User: The target is an MPN domain-containing protein: MSLFRKSHLQVIKDTGVYLSVNNKVSRPQDIIDMVSALFPEINYGVEERFIVLFLDTKNTYLNGEVISIGSLNASIVHPREVFKRALLYNSASIVCVHNHPSGVTTPSKEDDSITQRLDEAGRLLGIPVIDHIIVGDNNYYSFKEDNKL
The starting design is an antibody Fv: VH: EVQLQESGPSLVKPSQTLSLTCSVTGDSVADAKWSWIRKFPGNKLEYMGYINSSGSTYYHPSLKSRISITRDTSKNQYYLQLNSVTTEDTATYYCASGSTTVWGAGTTVTVSS VL: DIVLTQSPATLSVTPGDSVSLSCRASQSVDESLHWYQQKSHESPRLLIKYVDERESGIPSRFSGSGSGTDFTLSINSVETEDFGMYFCQQSESRPLTFGGGTKLEIK

Co-folded model of the target and the binder:
């Protein structure tokens, strides 16, 4: 006799908060305001945090997660890890955000590589990466504004 | 402070190639997006294309068959080449940064026999 | 291509007047709409990005509003230095396009 397992997947919502920030993404400042309110450590933490916001078809916030804490690494910020969440949340699109603790927003080679890989996977899956924001000291860099997305 | 300066001929004959240089100071050509924009007689602006920090290019579809944007990071310059020009290409040509939207002073190019 | 239609083509005013310049898009550009000023014999200068975000050093008499297809640049109490051309530009969709411009001139 052989064991045949049956399974299902479900999303369990852990916590929620009421915030006064705009929940629709239309410009980089919307993303920055949202992340600052939901994940305030991005502004004062000593480590890099890579955050993904998952959006519906109207670019309204569905969910958000910290994908990685520490130096960005392509094996940790992998399309598989990002897009399995995007699919489970029924996302229409995603936004990526991370910080440079140095305050300098110029993207690294690793930032470029991760962004390109996520863009390619998003195009294939029909869940586009709307933007990738690097947050620094009182400024930001947008991959969308630099036409890298 | 980022500054951009266009240089090149003010007169080009039809069917020739228009070649312009943008010299950049105060930032590295390797680290940002750099654009070419032209203003026709009558004040119409056209975004011609760019070269981004990875060296990838974008060209306006109407120009794609005859435009080339390149850079020389060692000279901190980027370039416009427009082949097979006609009198309809007479315009003021601007280089512009993508990161701060800083524009050069512009250079007027007349295409005429 | 997204066509941006600016109106009026020319606006003649006296310093101290308040004015509004219109930009209408042929399809939605969401909030990816920007305003440039070009004074005589100068290069264009970015005034406002994303509808209503003034660039550093731009006076508070400049403000923007709108969304989707209809946008307005407002100048409260025009000064003599404000005369020139004003262009809207969209960055929602390639190719990136500019409006035809509005000339702000002294009456």
């Amino acid at each position: 006799m052989s064991l045949f397992r049956k399974s299902h997947l479900q999303v369990i919502k852990d916590t929620g908060v009421y915030l006064s920030v705009n929940n629709k993404v239309s410009r980089p400042q919307d993303i920055i305001d949202m992340v600052s309110a939901l994940f305030p450590e991005i502004n004062y933490g000593v480590e890099e945090r890579f955050i993904v916001l998952f959006l519906d078809t109207k670019n309204t916030y569905l969910n958000g997660e910290v994908i990685s804490i520490g130096s960005l690494n392509a094996s940790i910020v992998h399309p598989r890890e990002v897009f399995k969440r995007a699919l489970l949340y029924n996302s229409a699109s995603i936004v990526c955000v991370h910080n440079h603790p140095s305050g300098v927003t110029t993207p690294s080679k690793e930032d470029d590589s991760i962004t390109q890989r996520l863009d390619e996977a998003g195009r294939l899956l029909g869940i586009p990466v709307i933007d990738h924001i690097i947050v620094g000291d009182n400024n930001y860099y947008s991959f969308k504004e630099d036409n890298k997305l | 402070e980022v500054q951009l300066q266009e240089s090149g001929p003010s007169l080009v004959k039809p069917s020739q190639t228009l070649s312009l240089t943008c010299s950049v100071t105060g930032d590295s050509v390797a680290d940002a997006k750099w654009s070419w924009i032209r203003k026709f007689p009558g004040n119409k602006l056209e975004y011609m294309g760019y070269i981004n920090s990875s060296g990838s290019t974008y060209y306006h579809p109407s120009l794609k068959s005859r435009i080339s944007i390149t850079r020389d990071t060692s000279k901190n310059q980027y370039y416009l080449q427009l082949n097979s020009v006609t009198t309809e290409d007479t315009a003021t040509y601007y280089c512009a940064s993508g990161s701060t939207t800083v524009w050069g002073a512009g250079t007027t190019v007349t295409v005429s026999s | 291509d997204i066509v941006l239609t600016q109106s009026p083509a020319t606006l003649s005013v006296t310093p101290g007047d308040s004015v509004s310049l219109s930009c209408r898009a042929s399809q939605s550009v969401d909030e990816s709409l920007h305003w440039y000023q070009q004074k005589s014999h100068e290069s264009p200068r970015l005034l406002i990005k994303y509808v209503d975000e003034r660039e550093s050093g731009i006076p508070s008499r400049f403000s923007g509003s709108g969304s989707g297809t209809d946008f307005t640049l407002s100048i409260n109490s025009v000064e003599t230095e404000d005369f020139g051309m004003y262009f809207c530009q969209q960055s929602e969709s390639r190719p990136l396009t500019f409006g035809g411009g509005t000339k702000l001139e002294i009456k």
How does it sit?

Expert: All structures and binding effects here are computed, not measured. With each chain numbered sequentially, light E31, D52 and E53 surround target R27 with salt bridges, while light Y50 lies against target R27 and P28. Heavy K33, Y50 and S53 meet the target's C-terminal stretch, E145 to K148. Each variant is compared with its parent, the best design so far.

User: What does light K49->I do?

Expert: This framework lysine only grazes target Y140. The swap is predicted to diminish binding sharply, leaving no reliable placement. So faint a contact doesn't explain the loss.

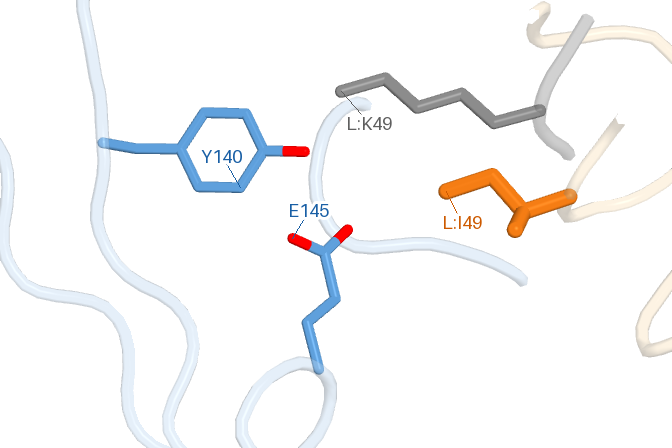
Light K49->I near target Y140 and E145, with the old side chain gray, the new one orange and target residues blue. Dashes in these pictures mark polar contacts in a single prediction; only those that persist from model to model count as bonds in the text.

User: And light E53->L?

Expert: This CDR-L2 glutamate rests against target R27 and pairs with its charge. Leucine ranks far lower, and its position is uncertain. Nonpolar bulk probably cannot replace the salt bridge.

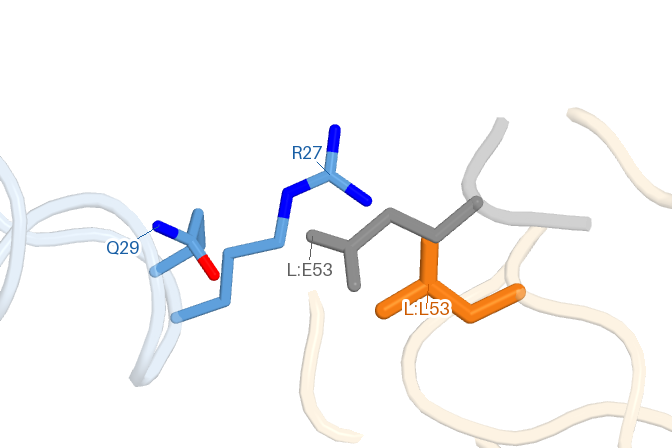
Light E53->L beside target R27 and Q29.

User: What about heavy S53->F with light E31->N, Y50->R and D52->F?

Expert: The serine hydrogen-bonds to target K148, and all three light residues engage target R27. The variant comes out far behind in the prediction, with no dependable arrangement. Removing two acids and adding a positive charge near that arginine may hurt, but no swap is isolated.

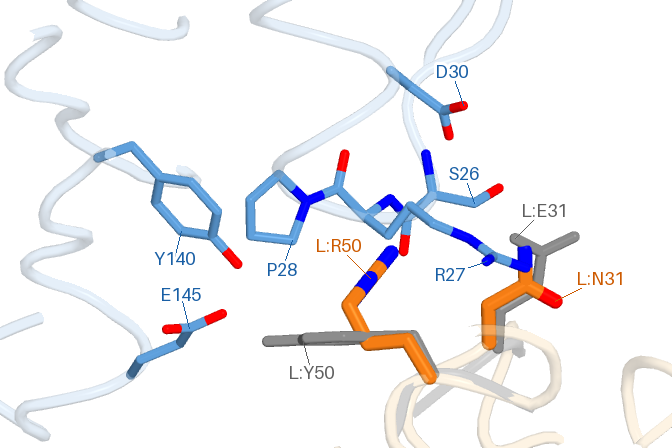
Light Y50->R and E31->N, overlaid on the parent's pose near target S26, R27 and E145.

User: Heavy Y50->F and S53->A, plus light D30->P and Y50->F?

Expert: In that order, the old residues touch target N147, K148, K24, and R27, P28 and E145. This combination is expected to reduce affinity greatly, and its contacts are unresolved. It removes three hydroxyls and a charge, so lost polar bonds are a plausible cause.

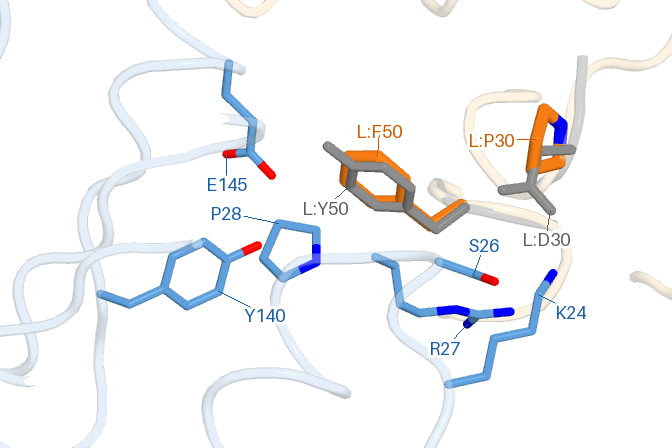
Light Y50->F and D30->P, overlaid on the parent's pose near target K24, R27 and E145.

User: How does heavy S53->Y fare?

Expert: The parent's CDR-H2 serine bonds to target K148. Tyrosine ranks lower and cannot be placed with confidence. Its hydroxyl sits much farther from the backbone, perhaps too far to keep that bond.

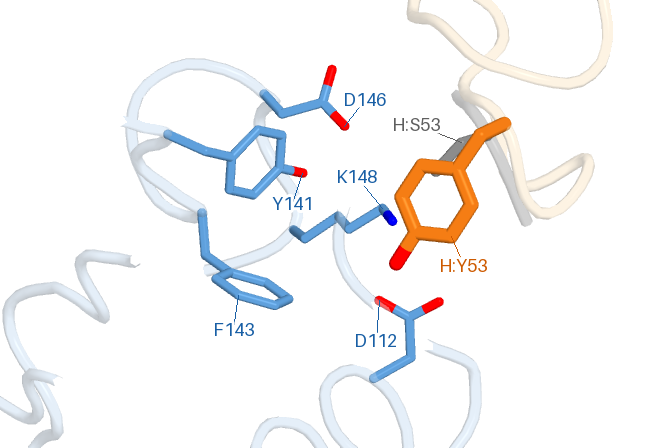
Heavy S53->Y, overlaid on the parent's pose near target Y141, D146 and K148.

User: Heavy K33->R and T101->S with light V51->A and E92->Y?

Expert: Heavy K33 bonds to the backbone of target E145 and leans on target D146. Light V51 brushes target R27, and the other two make no lasting contact. Together the swaps are predicted to diminish binding greatly. With no trustworthy pose, the cause cannot be assigned.

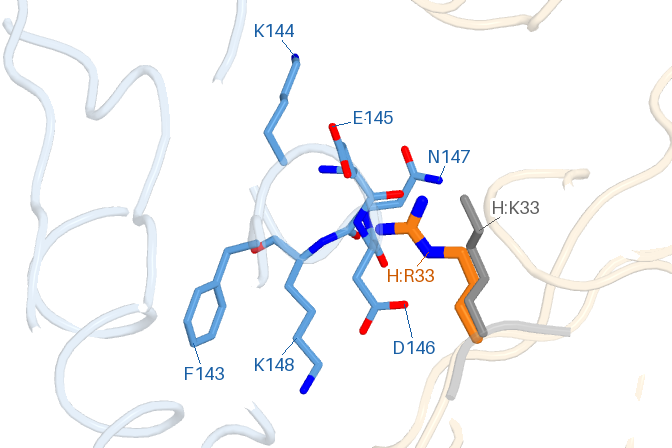
Heavy K33->R, overlaid on the parent's pose near target E145, D146 and N147.

User: What happens with light Y50->T?

Expert: This tyrosine covers target R27 and P28, makes a backbone hydrogen bond with that arginine, and also bonds to target E145. Threonine ranks far lower, without a settled placement. It is probably too short to span both target patches.

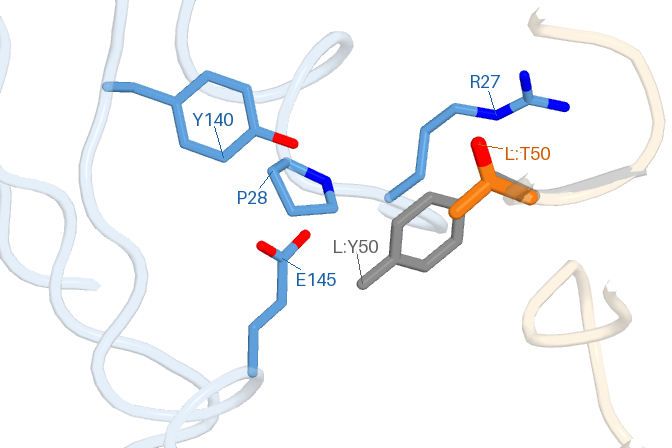
Light Y50->T, overlaid on the parent's pose near target R27, P28 and E145.

User: And light D52->S?

Expert: The aspartate forms a salt bridge with target R27. Serine is expected to reduce affinity sharply, and no clear binding mode emerges. A neutral hydroxyl seems a poor substitute for the charge.

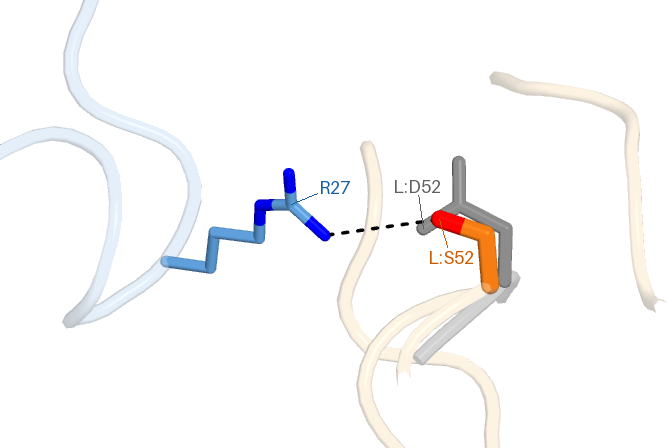
Light D52->S beside target R27.

User: Light E53->Y?

Expert: The glutamate offers target R27 both contact and opposite charge. Tyrosine comes out far behind in the prediction, its contacts uncertain. Aromatic rings can stack with arginine, but this result and leucine's suggest that the acid matters here.

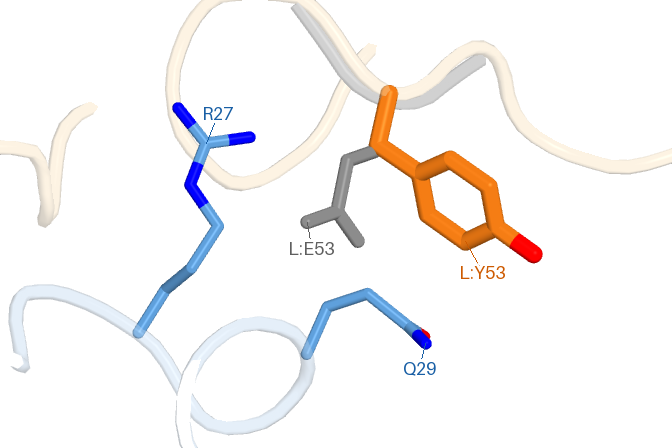
Light E53->Y, overlaid on the parent's pose near target R27 and Q29.

User: What about light D30->P alone?

Expert: This CDR-L1 aspartate pairs with target K24. Proline ranks far lower and yields no reliable complex. Besides removing the charge, it restricts the backbone and lacks an amide hydrogen, so it may distort the loop.

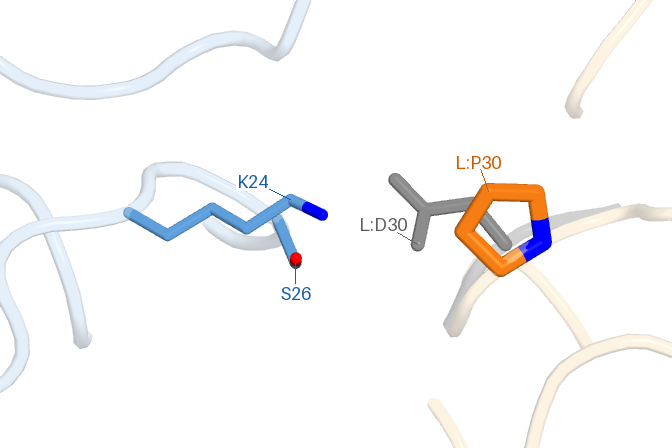
Light D30->P near target K24 and S26.

User: Light Y50->E?

Expert: The tyrosine links target R27 and P28 to target E145. Glutamate is predicted to diminish binding greatly, with the docking unresolved. Although it could attract the arginine, it loses the ring and may repel target E145.

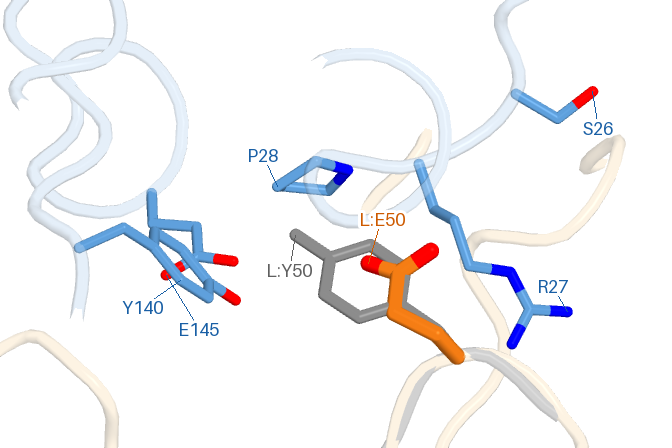
Light Y50->E, overlaid on the parent's pose near target R27, P28 and E145.

User: And light Y50->N?

Expert: The same ring lies over target R27 and P28 and bonds to target E145. Asparagine ranks far lower, with no convincing fit. Taken with threonine and glutamate, it suggests that polarity cannot replace tyrosine's reach and flat surface.

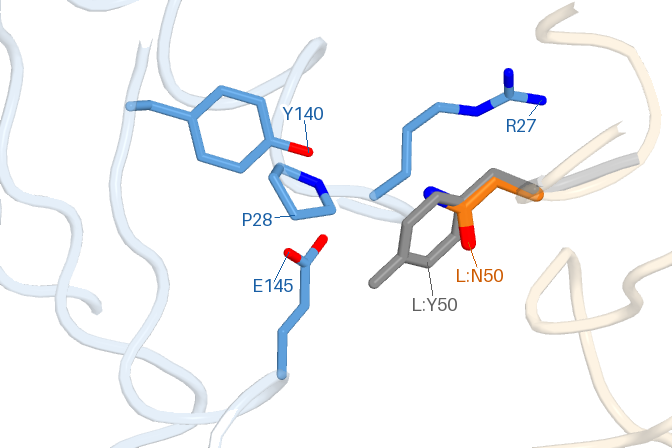
Light Y50->N, overlaid on the parent's pose near target R27, P28 and E145.

User: What does heavy K33->N do?

Expert: This CDR-H1 lysine bonds to the target E145 backbone and touches target D146. Asparagine is predicted to boost binding, and this variant becomes the parent. The new residue nestles against target D146 and N147 and hydrogen-bonds to both backbones. Heavy Y47 and the heavy G98 backbone gain bonds to target N147, as does light D30 to target S26. A short amide, able to donate and accept hydrogen bonds, likely suits this exposed backbone.

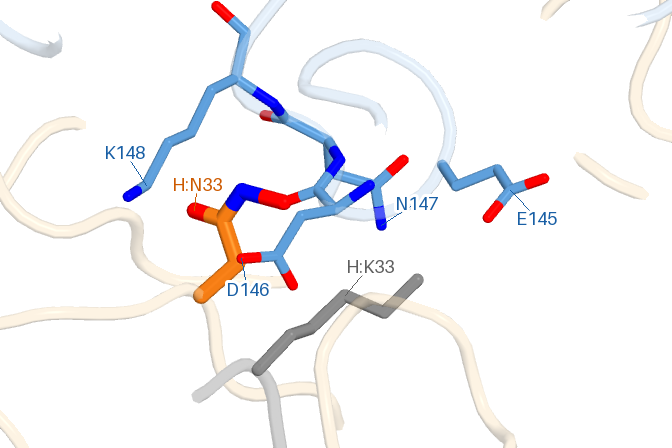
Heavy K33->N near target E145, D146 and N147.

User: How about heavy Y50->D with light D30->L, E31->G and S91->V?

Expert: Heavy Y50 rests on target N147, and light S91 skims target K144. Light D30 pairs with target K24 and bonds to target S26. Light E31 touches target S26 and pairs with target R27, but lies near the like-charged target D30.

The variant comes out ahead in the prediction, and all four swaps pass into the new parent. Light G31 bonds backbone to backbone with target S26, which light L30 also touches. Heavy D50 only grazes target N147, and light V91 has no stable contact. Heavy N52 gains bonds to the target D146 and N147 backbones, while target N147 loses its packing with heavy N33 and its bonds to heavy Y47 and G98. Glycine may relieve repulsion and let the loop approach, but no single swap can be credited.

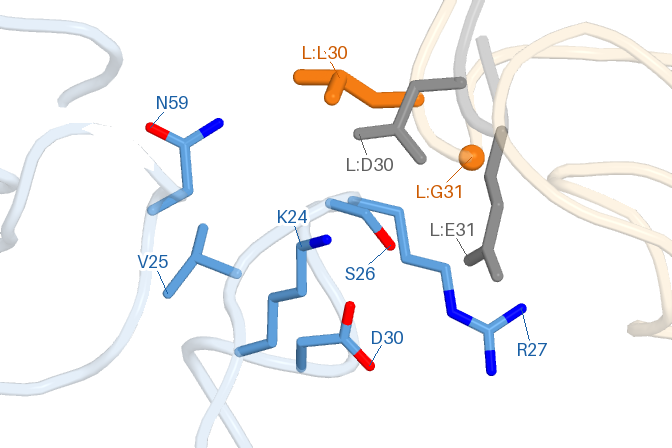
Light D30->L and E31->G near target K24, S26, R27 and D30.

User: Heavy D50->S and S99->F with light L30->I and E92->D?

Expert: Heavy D50 and S99 lightly touch target N147 and E145, respectively. Light L30 meets target S26, and light E92 now holds target K144 through a salt bridge and a backbone hydrogen bond.

This set ranks far lower. Heavy S50 and light R94 bond to target N147, heavy F99 lies against target E145, and light I30 shifts to target N59. Light D92 keeps the backbone bond but loses the salt bridge, perhaps because it is shorter. Heavy N52 and light G31 lose their bonds to the target backbone. Those losses may outweigh the gains, though the swaps cannot be separated.

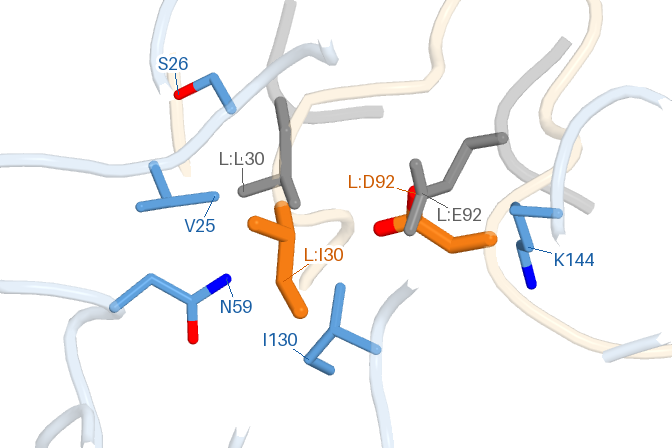
Light L30->I and E92->D near target S26, N59 and K144.

User: And heavy N52->D?

Expert: The asparagine sits against target D146 and bonds to the target D146 and N147 backbones. Aspartate is expected to reduce affinity greatly, leaving the pose in doubt. Its side chain has a similar shape, but cannot donate hydrogen bonds and may repel target D146.

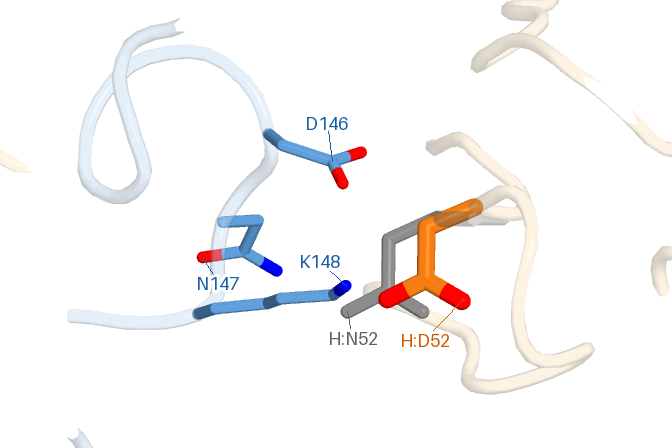
Heavy N52->D, overlaid on the parent's pose near target D146, N147 and K148.

User: Which design is best overall?

Expert: It carries heavy K33->N and Y50->D with light D30->L, E31->G and S91->V: VH: EVQLQESGPSLVKPSQTLSLTCSVTGDSVADANWSWIRKFPGNKLEYMGDINSSGSTYYHPSLKSRISITRDTSKNQYYLQLNSVTTEDTATYYCASGSTTVWGAGTTVTVSS VL: DIVLTQSPATLSVTPGDSVSLSCRASQSVLGSLHWYQQKSHESPRLLIKYVDERESGIPSRFSGSGSGTDFTLSINSVETEDFGMYFCQQVESRPLTFGGGTKLEIK
It ranks far higher than the start, with moderate confidence in its predicted interface.

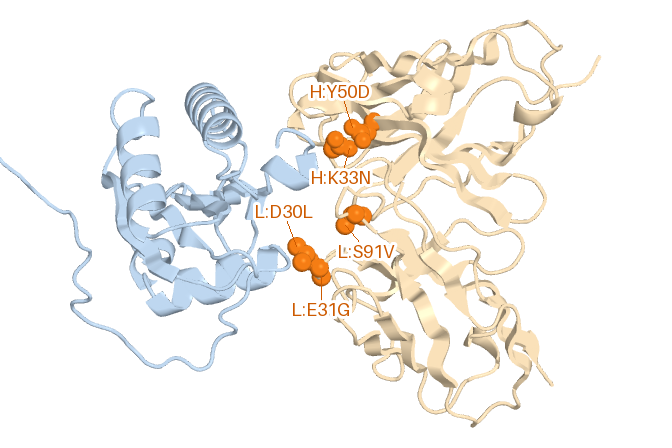
The final complex, with the target pale blue, the binder pale orange and side chains that differ from the start as orange spheres.

User: What does this target want from a binder?

Expert: The predictions favor acids at light 52 and 53 for target R27, and tyrosine at light 50 to span target R27, P28 and E145. Along target D146 to K148, they favor compact, neutral polar side chains: asparagines at heavy 33 and 52, and serine at heavy 53. Heavy S54 also bonds to target K148, and light R94 to target N147. Light L30 and G31 appear to suit target S26, and light E92 target K144, though that evidence comes from combined swaps.

The predictions argue against stripping the CDR-L2 acids, replacing light Y50, or putting proline at light 30, isoleucine at light 49, tyrosine at heavy 53 or aspartate at heavy 52. The favored design gives up both CDR-L1 salt bridges, keeps CDR-L2's hold on target R27, and hydrogen-bonds to the target's backbone in both patches.